Side-chain replacements in a minibinder against Planktothrix PilH

The site on the Planktothrix protein PilH posed a problem of mixed chemistry: a binder had to cover a largely nonpolar helical surface while accommodating aspartates on two sides and the exposed backbone of a loop. Burying nonpolar side chains is generally favorable, whereas polar groups that lose their water need new partners.

Target sequence: MSTSWSNFNSLPSTTILVVDDSPDILFLVEAILQGAGYHVKCAENGYIALDQVKDSPPDLVIVDVMMPGLSGYDVIQRICQNSELPFIPILVMTACSFFEVKQESKGEANGVIYKPIDIDELLNQVNMMLKIKQKKTEHQRCSTFREKSA

Starting minibinder, 70 residues: SRRLERFVARLGTPVDRRVGRIFVRVFSKVFERVGNDPDRARAVLRRLRGLYTGDYQKIFDAIWEEVFGE

Predicted starting complex, target first:
Amino acid sequence: MSTSWSNFNSLPSTTILVVDDSPDILFLVEAILQGAGYHVKCAENGYIALDQVKDSPPDLVIVDVMMPGLSGYDVIQRICQNSELPFIPILVMTACSFFEVKQESKGEANGVIYKPIDIDELLNQVNMMLKIKQKKTEHQRCSTFREKSA
Amino acid sequence: SRRLERFVARLGTPVDRRVGRIFVRVFSKVFERVGNDPDRARAVLRRLRGLYTGDYQKIFDAIWEEVFGE
């Protein structure tokens, strides 16, 4: 059966969650990633981000660490500590120094990009993170596969 | 958008063409968001221009010229 409904369900899709308290950053990054062919969700704060991750785990999270309320470091920590989530690579997007990001993430971030955004670097890092996800998913299937309900 | 598609096709490298298509999408989404109001689109696009770095500002500015005639 070849309908728009069927085509939508049968195509693999990659979903990226972008978390930043700046609406302009969310808009720009969403447009860049959509232009590169990714499905994108946005969250303006850490609480919305965690709700979205729990509701529908994305294939990648891009998170700014400098947010009011629940910081990006808090978001990273909660995602990594939640054993019910699949592996989700984490890309930090920040104006902070490399040293601060490394210390505060406790090594749990899988990559970092800095503001102002270098578009080529963003797309390269996203591709790299998704390759990490692919390897982890394939390894898991080969070792201990278990069918999960949607 | 045939003008913008032709412009992007003339960019010299595959990276420039990819970035060009991204910026065409950015411009399109901005116009859609502001109800096709060119003054509001200018304001938003100027703000967005400052949020990235690298050599891509020339591509952005060329698309700007195609869209606004400036």

At the start, binder helix 2 lay along the target helix running through F27 to G35. Binder helix 3 met target D24, I25 and L28, and the following loop and helix 4 faced target P116 to D120. All structures and effects on binding reported here came from computation, not experiment. Each variant was made from, and compared with, the best design so far, termed the incumbent. Replacements always refer to the binder.

(1) R18V replaced a helix 2 arginine that only grazed target L123. It likely made the binder neither tighter nor looser than the starting design, which remained the incumbent. The new valine and binder V19 both met target W5, while binder L51 lost contact with target L28 and binder Y56 with target I119. These gains and losses may have offset one another.

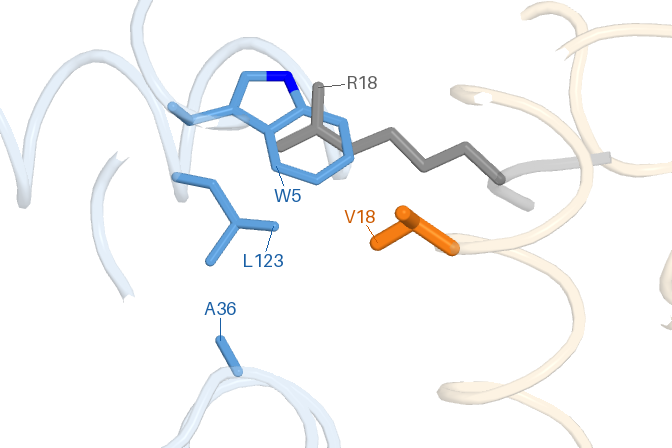
R18V near target W5, A36 and L123, with the old side chain in gray, the new one in orange and target residues in blue. The close-ups each come from a single predicted structure, whose polar contacts are dashed; only those that persist from model to model count as bonds in the text.

(2) L48A shortened a helix 3 leucine that rested against target D24 and F27. Binding was expected to decrease relative to the incumbent, and the variant was set aside. It could not be placed reliably on the target. A methyl group probably covered too little of the phenylalanine ring to stand in for leucine.

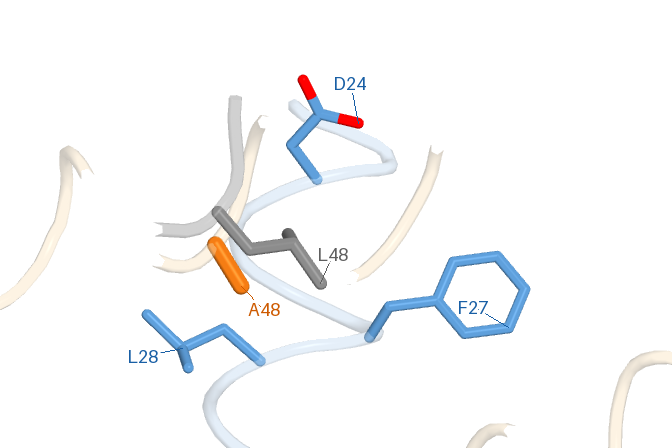
L48A with target D24, F27 and L28.

(3) L48R put a positive charge in place of the same leucine, beside target D24 and F27. The prediction was poorer binding, so leucine was kept. No dependable bound structure emerged. Although arginine could in principle pair with the aspartate, this result and the alanine result together suggested that the position needed nonpolar bulk.

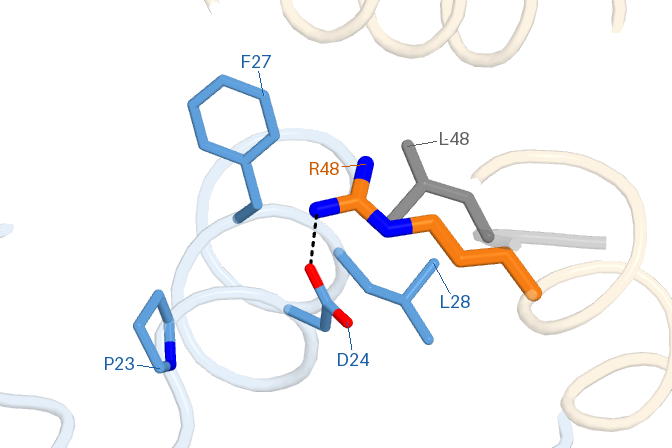
L48R with target P23, D24, F27 and L28.

(4) V30Y enlarged a helix 2 valine that touched target F27. When it was introduced into the incumbent, modelled binding was weakened, and valine was retained. The variant's position on the target was uncertain. Aromatic rings can stack, but there may have been too little room for a tyrosine where binder R33 and L48 also met target F27.

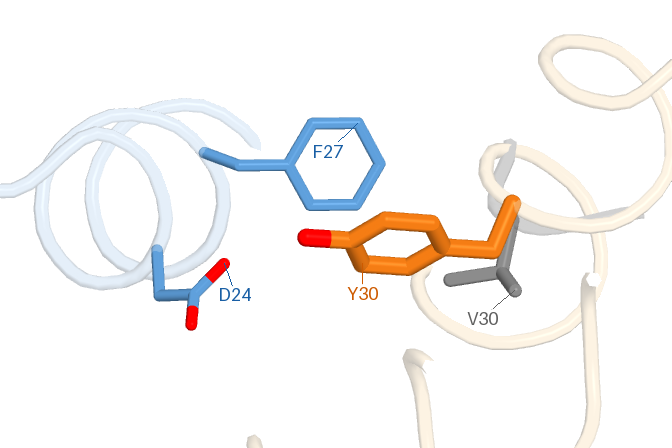
V30Y with target D24 and F27.

(5) R47L replaced a helix 3 arginine that lay against target D24 and formed a salt bridge with it. The replacement likely made the binder looser and was not adopted. Its new contacts could not be assigned with confidence. Leucine offers a carboxylate neither charge nor hydrogen bonds, so loss of the ion pair was a plausible cause.

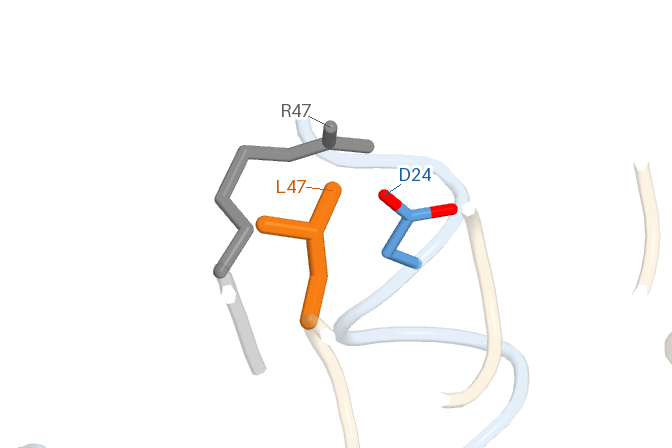
R47L with target D24.

(6) V26R introduced a long, charged side chain on helix 2, where valine lightly brushed target F27, L28 and A31. Binding was expected to decrease sharply, and the incumbent stood. No trustworthy arrangement of the complex was obtained. The valine's light contacts probably concealed a confined, nonpolar space, in which arginine would be both crowded and deprived of water.

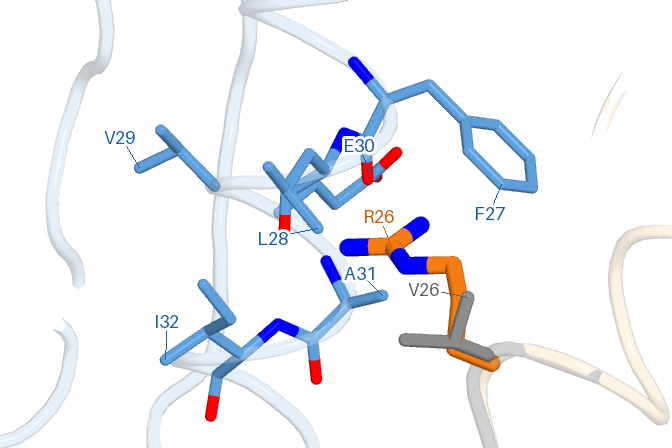
V26R overlaid on the incumbent's pose, with target F27, L28, V29, E30, A31 and I32.

(7) Y56K replaced a helix 4 tyrosine that leaned on target I119 and D120. The computed outcome was poorer binding, and the variant was dropped. Its binding geometry remained unresolved. Nearby target aspartates were apparently not enough to favor a positive charge, perhaps because a long, flexible lysine fitted poorly beside target I119.

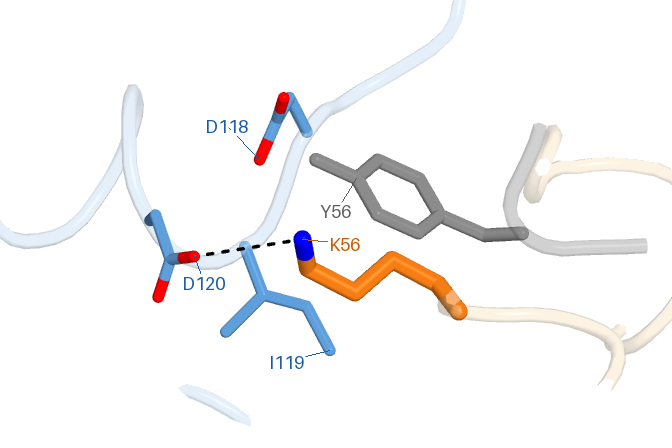
Y56K with target D118, I119 and D120.

(8) Y52L changed a tyrosine in the loop after helix 3, where it contacted target I117 and I119. With this replacement, predicted binding was greatly improved, and the variant became the incumbent. Leucine kept the contact with target I119 and met target L28 instead of I117, while binder Y56 gained a hydrogen bond to target D118. A compact aliphatic group probably fitted between these nonpolar residues better than a rigid ring with a polar tip, and may have let its neighbors settle closer.

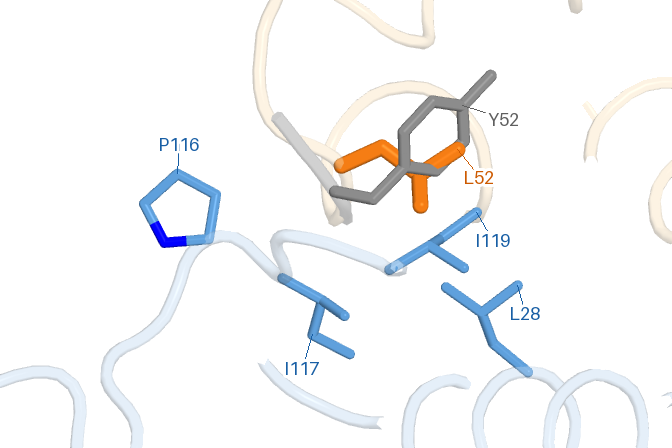
Y52L with target L28, P116, I117 and I119.

(9) V26W, made with Y52L now in place, substituted an indole for the valine that skimmed target F27, L28 and A31. It likely made the binder far looser, and valine stayed. The complex could not be modelled with confidence. Since a charged and an aromatic side chain had both fared very badly here, excess size was the simplest shared explanation.

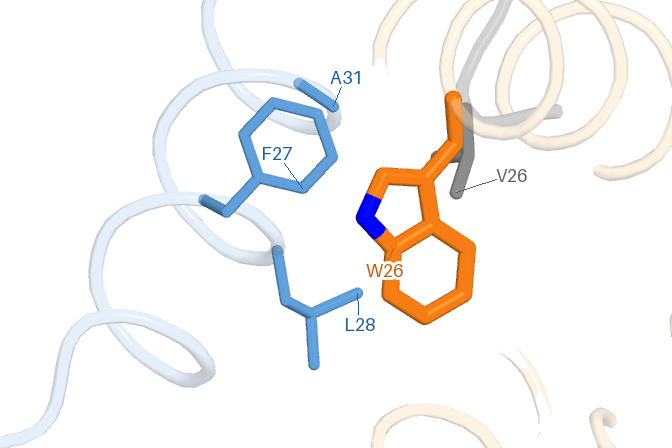
V26W with target F27, L28 and A31.

(10) Y56S exchanged the helix 4 tyrosine for a much smaller hydroxyl-bearing residue. In the incumbent, the tyrosine lay against target D118 and I119 and made hydrogen bonds to target D118 and D120 and to the backbone of target I119 and D120. Binding was expected to increase, and Y52L+Y56S became the incumbent. Serine kept only the hydrogen bond to the target I119 backbone, but binder I22 now reached target I119 and binder T53 settled against target I117. A short polar side chain may have satisfied the backbone while allowing closer packing around it.

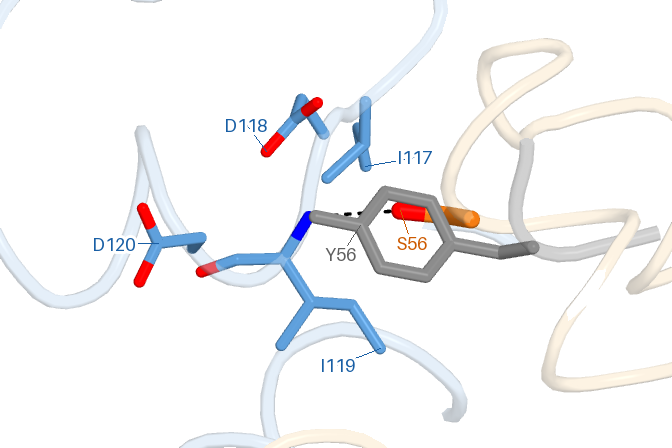
Y56S with target I117, D118, I119 and D120.

(11) T53L replaced a loop threonine that lay along target P116, I117 and D118 and shared a backbone hydrogen bond with target I117. Predicted binding was essentially unaffected, and the incumbent was kept. Leucine preserved the hydrogen bond and the contacts with target P116 and D118, though not the packing against target I117. A bond between backbones needs no particular side chain, which may explain the tolerance.

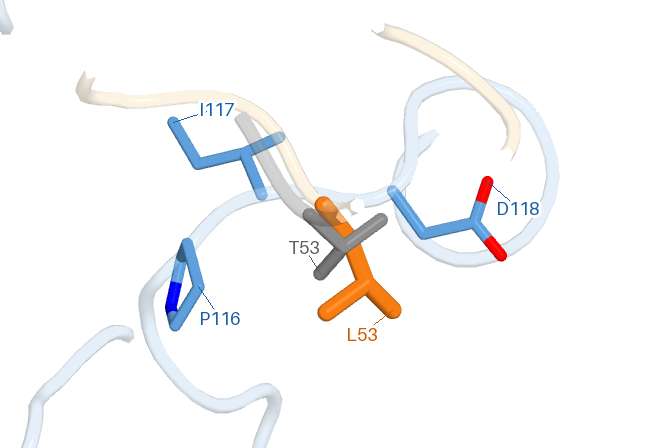
T53L with target P116, I117 and D118.

(12) S56A removed the hydroxyl from the serine that hydrogen bonded to the target I119 backbone. On its introduction, modelled binding was weakened, so serine was retained. Alanine touched target I119 without the hydrogen bond, and binder T53 no longer packed against target I117. A close approach of like charges between binder D55 and target D118 also disappeared, evidently without compensating. The serine's advantage therefore seemed to depend on its hydroxyl and not on small size alone.

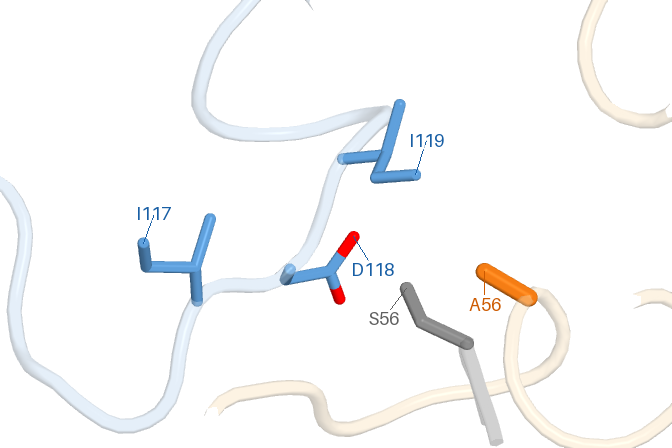
S56A with target I117, D118 and I119.

(13) R18M replaced an arginine that, in this incumbent, formed a salt bridge with target D120, touched target L123 and hydrogen bonded to target N124. It likely left the binder neither tighter nor looser and was not carried forward. Methionine lost both polar interactions but contacted target W5 and L123. Nonpolar packing may have roughly repaid the loss, consistent with the earlier tolerance of valine here.

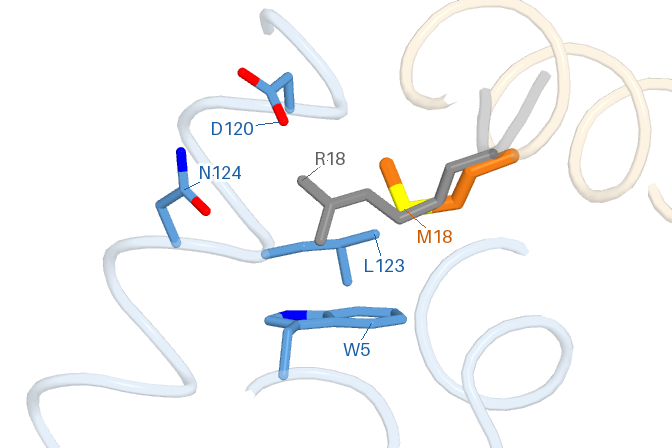
R18M with target W5, D120, L123 and N124.

(14) V19T swapped a methyl for a hydroxyl on a helix 2 valine that contacted target I119. Binding was expected to stay level with the incumbent, which was retained. Threonine made only glancing contact with target I119. The valine's contribution was probably modest, as binder I22 and F23 also covered that isoleucine.

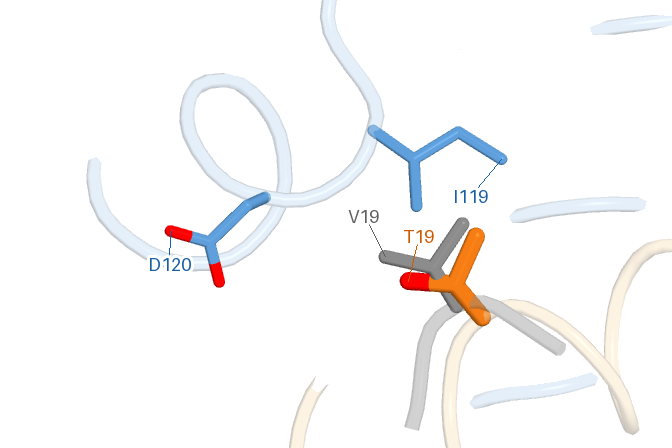
V19T with target I119 and D120.

(15) L51Q placed an amide on helix 3, where leucine contacted target D24, I25 and L28 and made a backbone hydrogen bond to target I117. The computed result was essentially unaffected binding, and leucine stayed. Glutamine lost the contact with target D24 but kept the others, including the hydrogen bond. Its methylene groups apparently supplied enough of the leucine's packing.

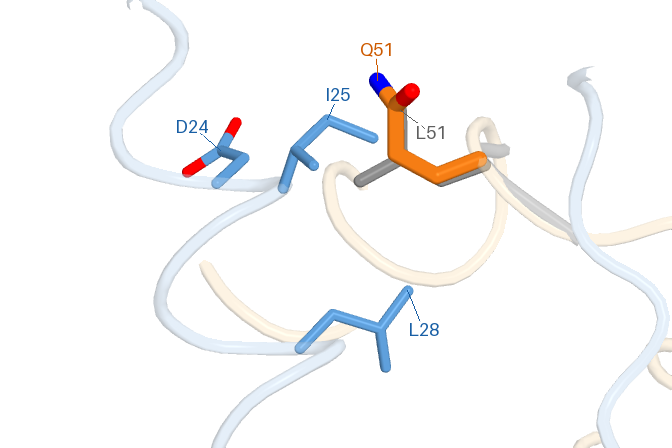
L51Q with target D24, I25 and L28.

(16) R25F put an aromatic ring in place of a helix 2 arginine that touched target G35. When it was introduced, predicted binding was improved, and R25F+Y52L+Y56S became the incumbent. Phenylalanine lay against target W5, A31, Q34 and G35. Binder V26 gained contact with target I32, while binder K29 lost its hydrogen bond to target Q34. Alanine and glycine leave a shallow patch on a helix, and a flat ring probably covered it well enough to outweigh the lost bond.

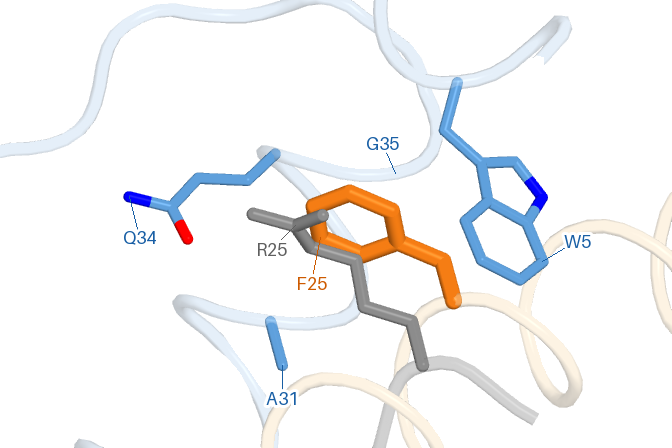
R25F with target W5, A31, Q34 and G35.

(17) T53V replaced the loop threonine with a nonpolar residue of similar shape. The threonine contacted target P116, I117 and D118, shared a backbone hydrogen bond with target I117, and now also hydrogen bonded to target D118. Binding was expected to remain level, and threonine was kept. Valine preserved everything except the hydrogen bond to target D118, suggesting that this bond added little net stability.

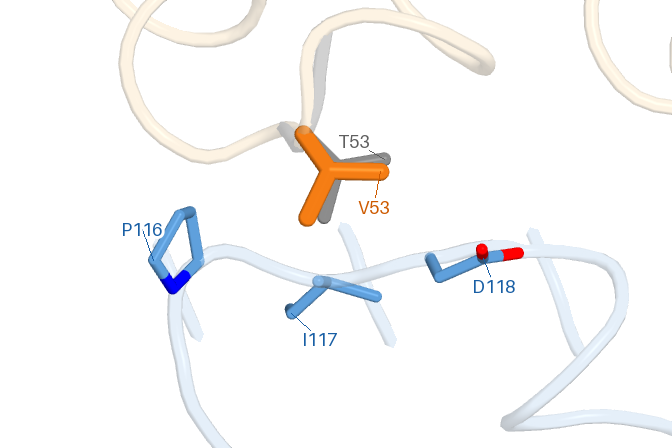
T53V with target P116, I117 and D118.

(18) E5T removed a negative charge from helix 1, at a position with no persistent target contact. The prediction was essentially unaffected binding, and the incumbent stood. Threonine likewise found no lasting partner on the target, so the position probably lay outside the working interface.

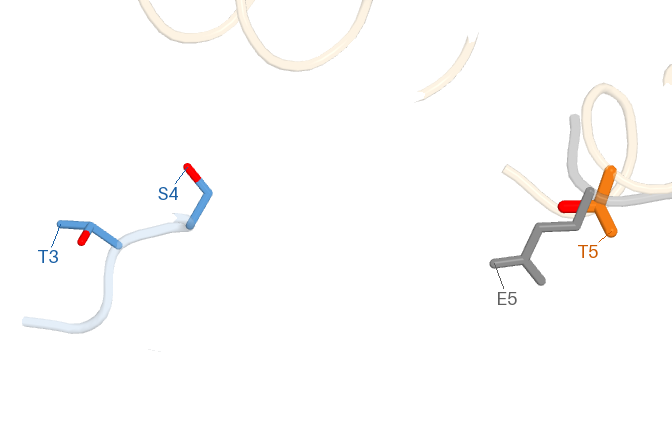
E5T with target T3 and S4.

(19) V24L lengthened a helix 2 valine that did not consistently touch the target. With it in place, modelled binding was left essentially unchanged, and valine was retained. Leucine did not engage the target either, and its generally greater preference for helices brought no evident benefit.

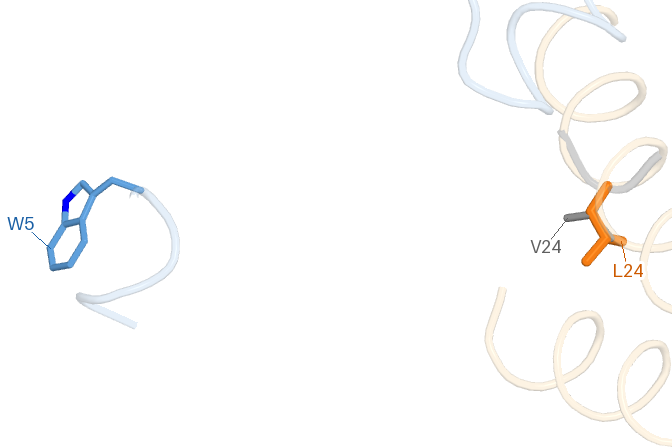
V24L with target W5.

The best design overall was R25F+Y52L+Y56S. It was predicted to bind far better than the starting design, and its interface was modelled with confidence.

Final sequence: SRRLERFVARLGTPVDRRVGRIFVFVFSKVFERVGNDPDRARAVLRRLRGLLTGDSQKIFDAIWEEVFGE

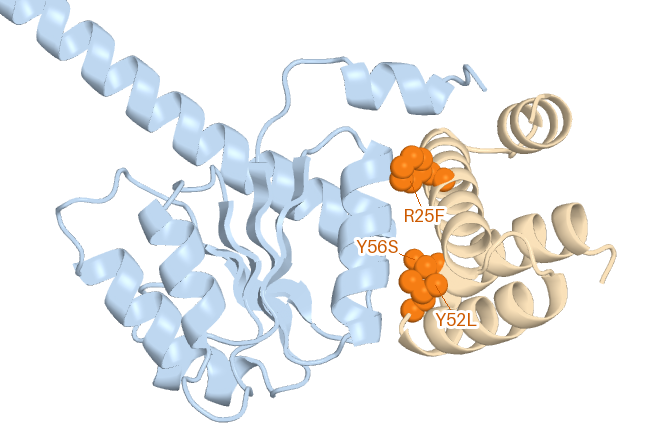
The whole final complex, with the target in pale blue, the binder in pale orange and the side chains of R25F+Y52L+Y56S as orange spheres.

Taken together, the predictions favored nonpolar side chains sized to the target's helical face. These were leucine at binder position 52 against target L28, phenylalanine at binder position 25 over target W5, A31, Q34 and G35, and leucine at binder position 48 beside target F27. Compact valines were preferred at binder position 26, facing target A31 and I32, and at binder position 30, facing target F27. Binder I22 and F23 extended the nonpolar cover to target I119, although neither was varied.

At the polar margins, the predictions favored arginine at binder position 47, paired with target D24, and serine at binder position 56, hydrogen bonded to the target I119 backbone. Binder positions 51 and 53 held target I117 through their own backbones and tolerated the replacements tried, as did peripheral positions 18 and 19 and noncontacting positions 5 and 24. The changes to avoid for predicted binding were, above all, large side chains at binder position 26, followed by tyrosine at 30, alanine or arginine at 48, leucine in place of the salt-bridging arginine at 47, and lysine or alanine at 56.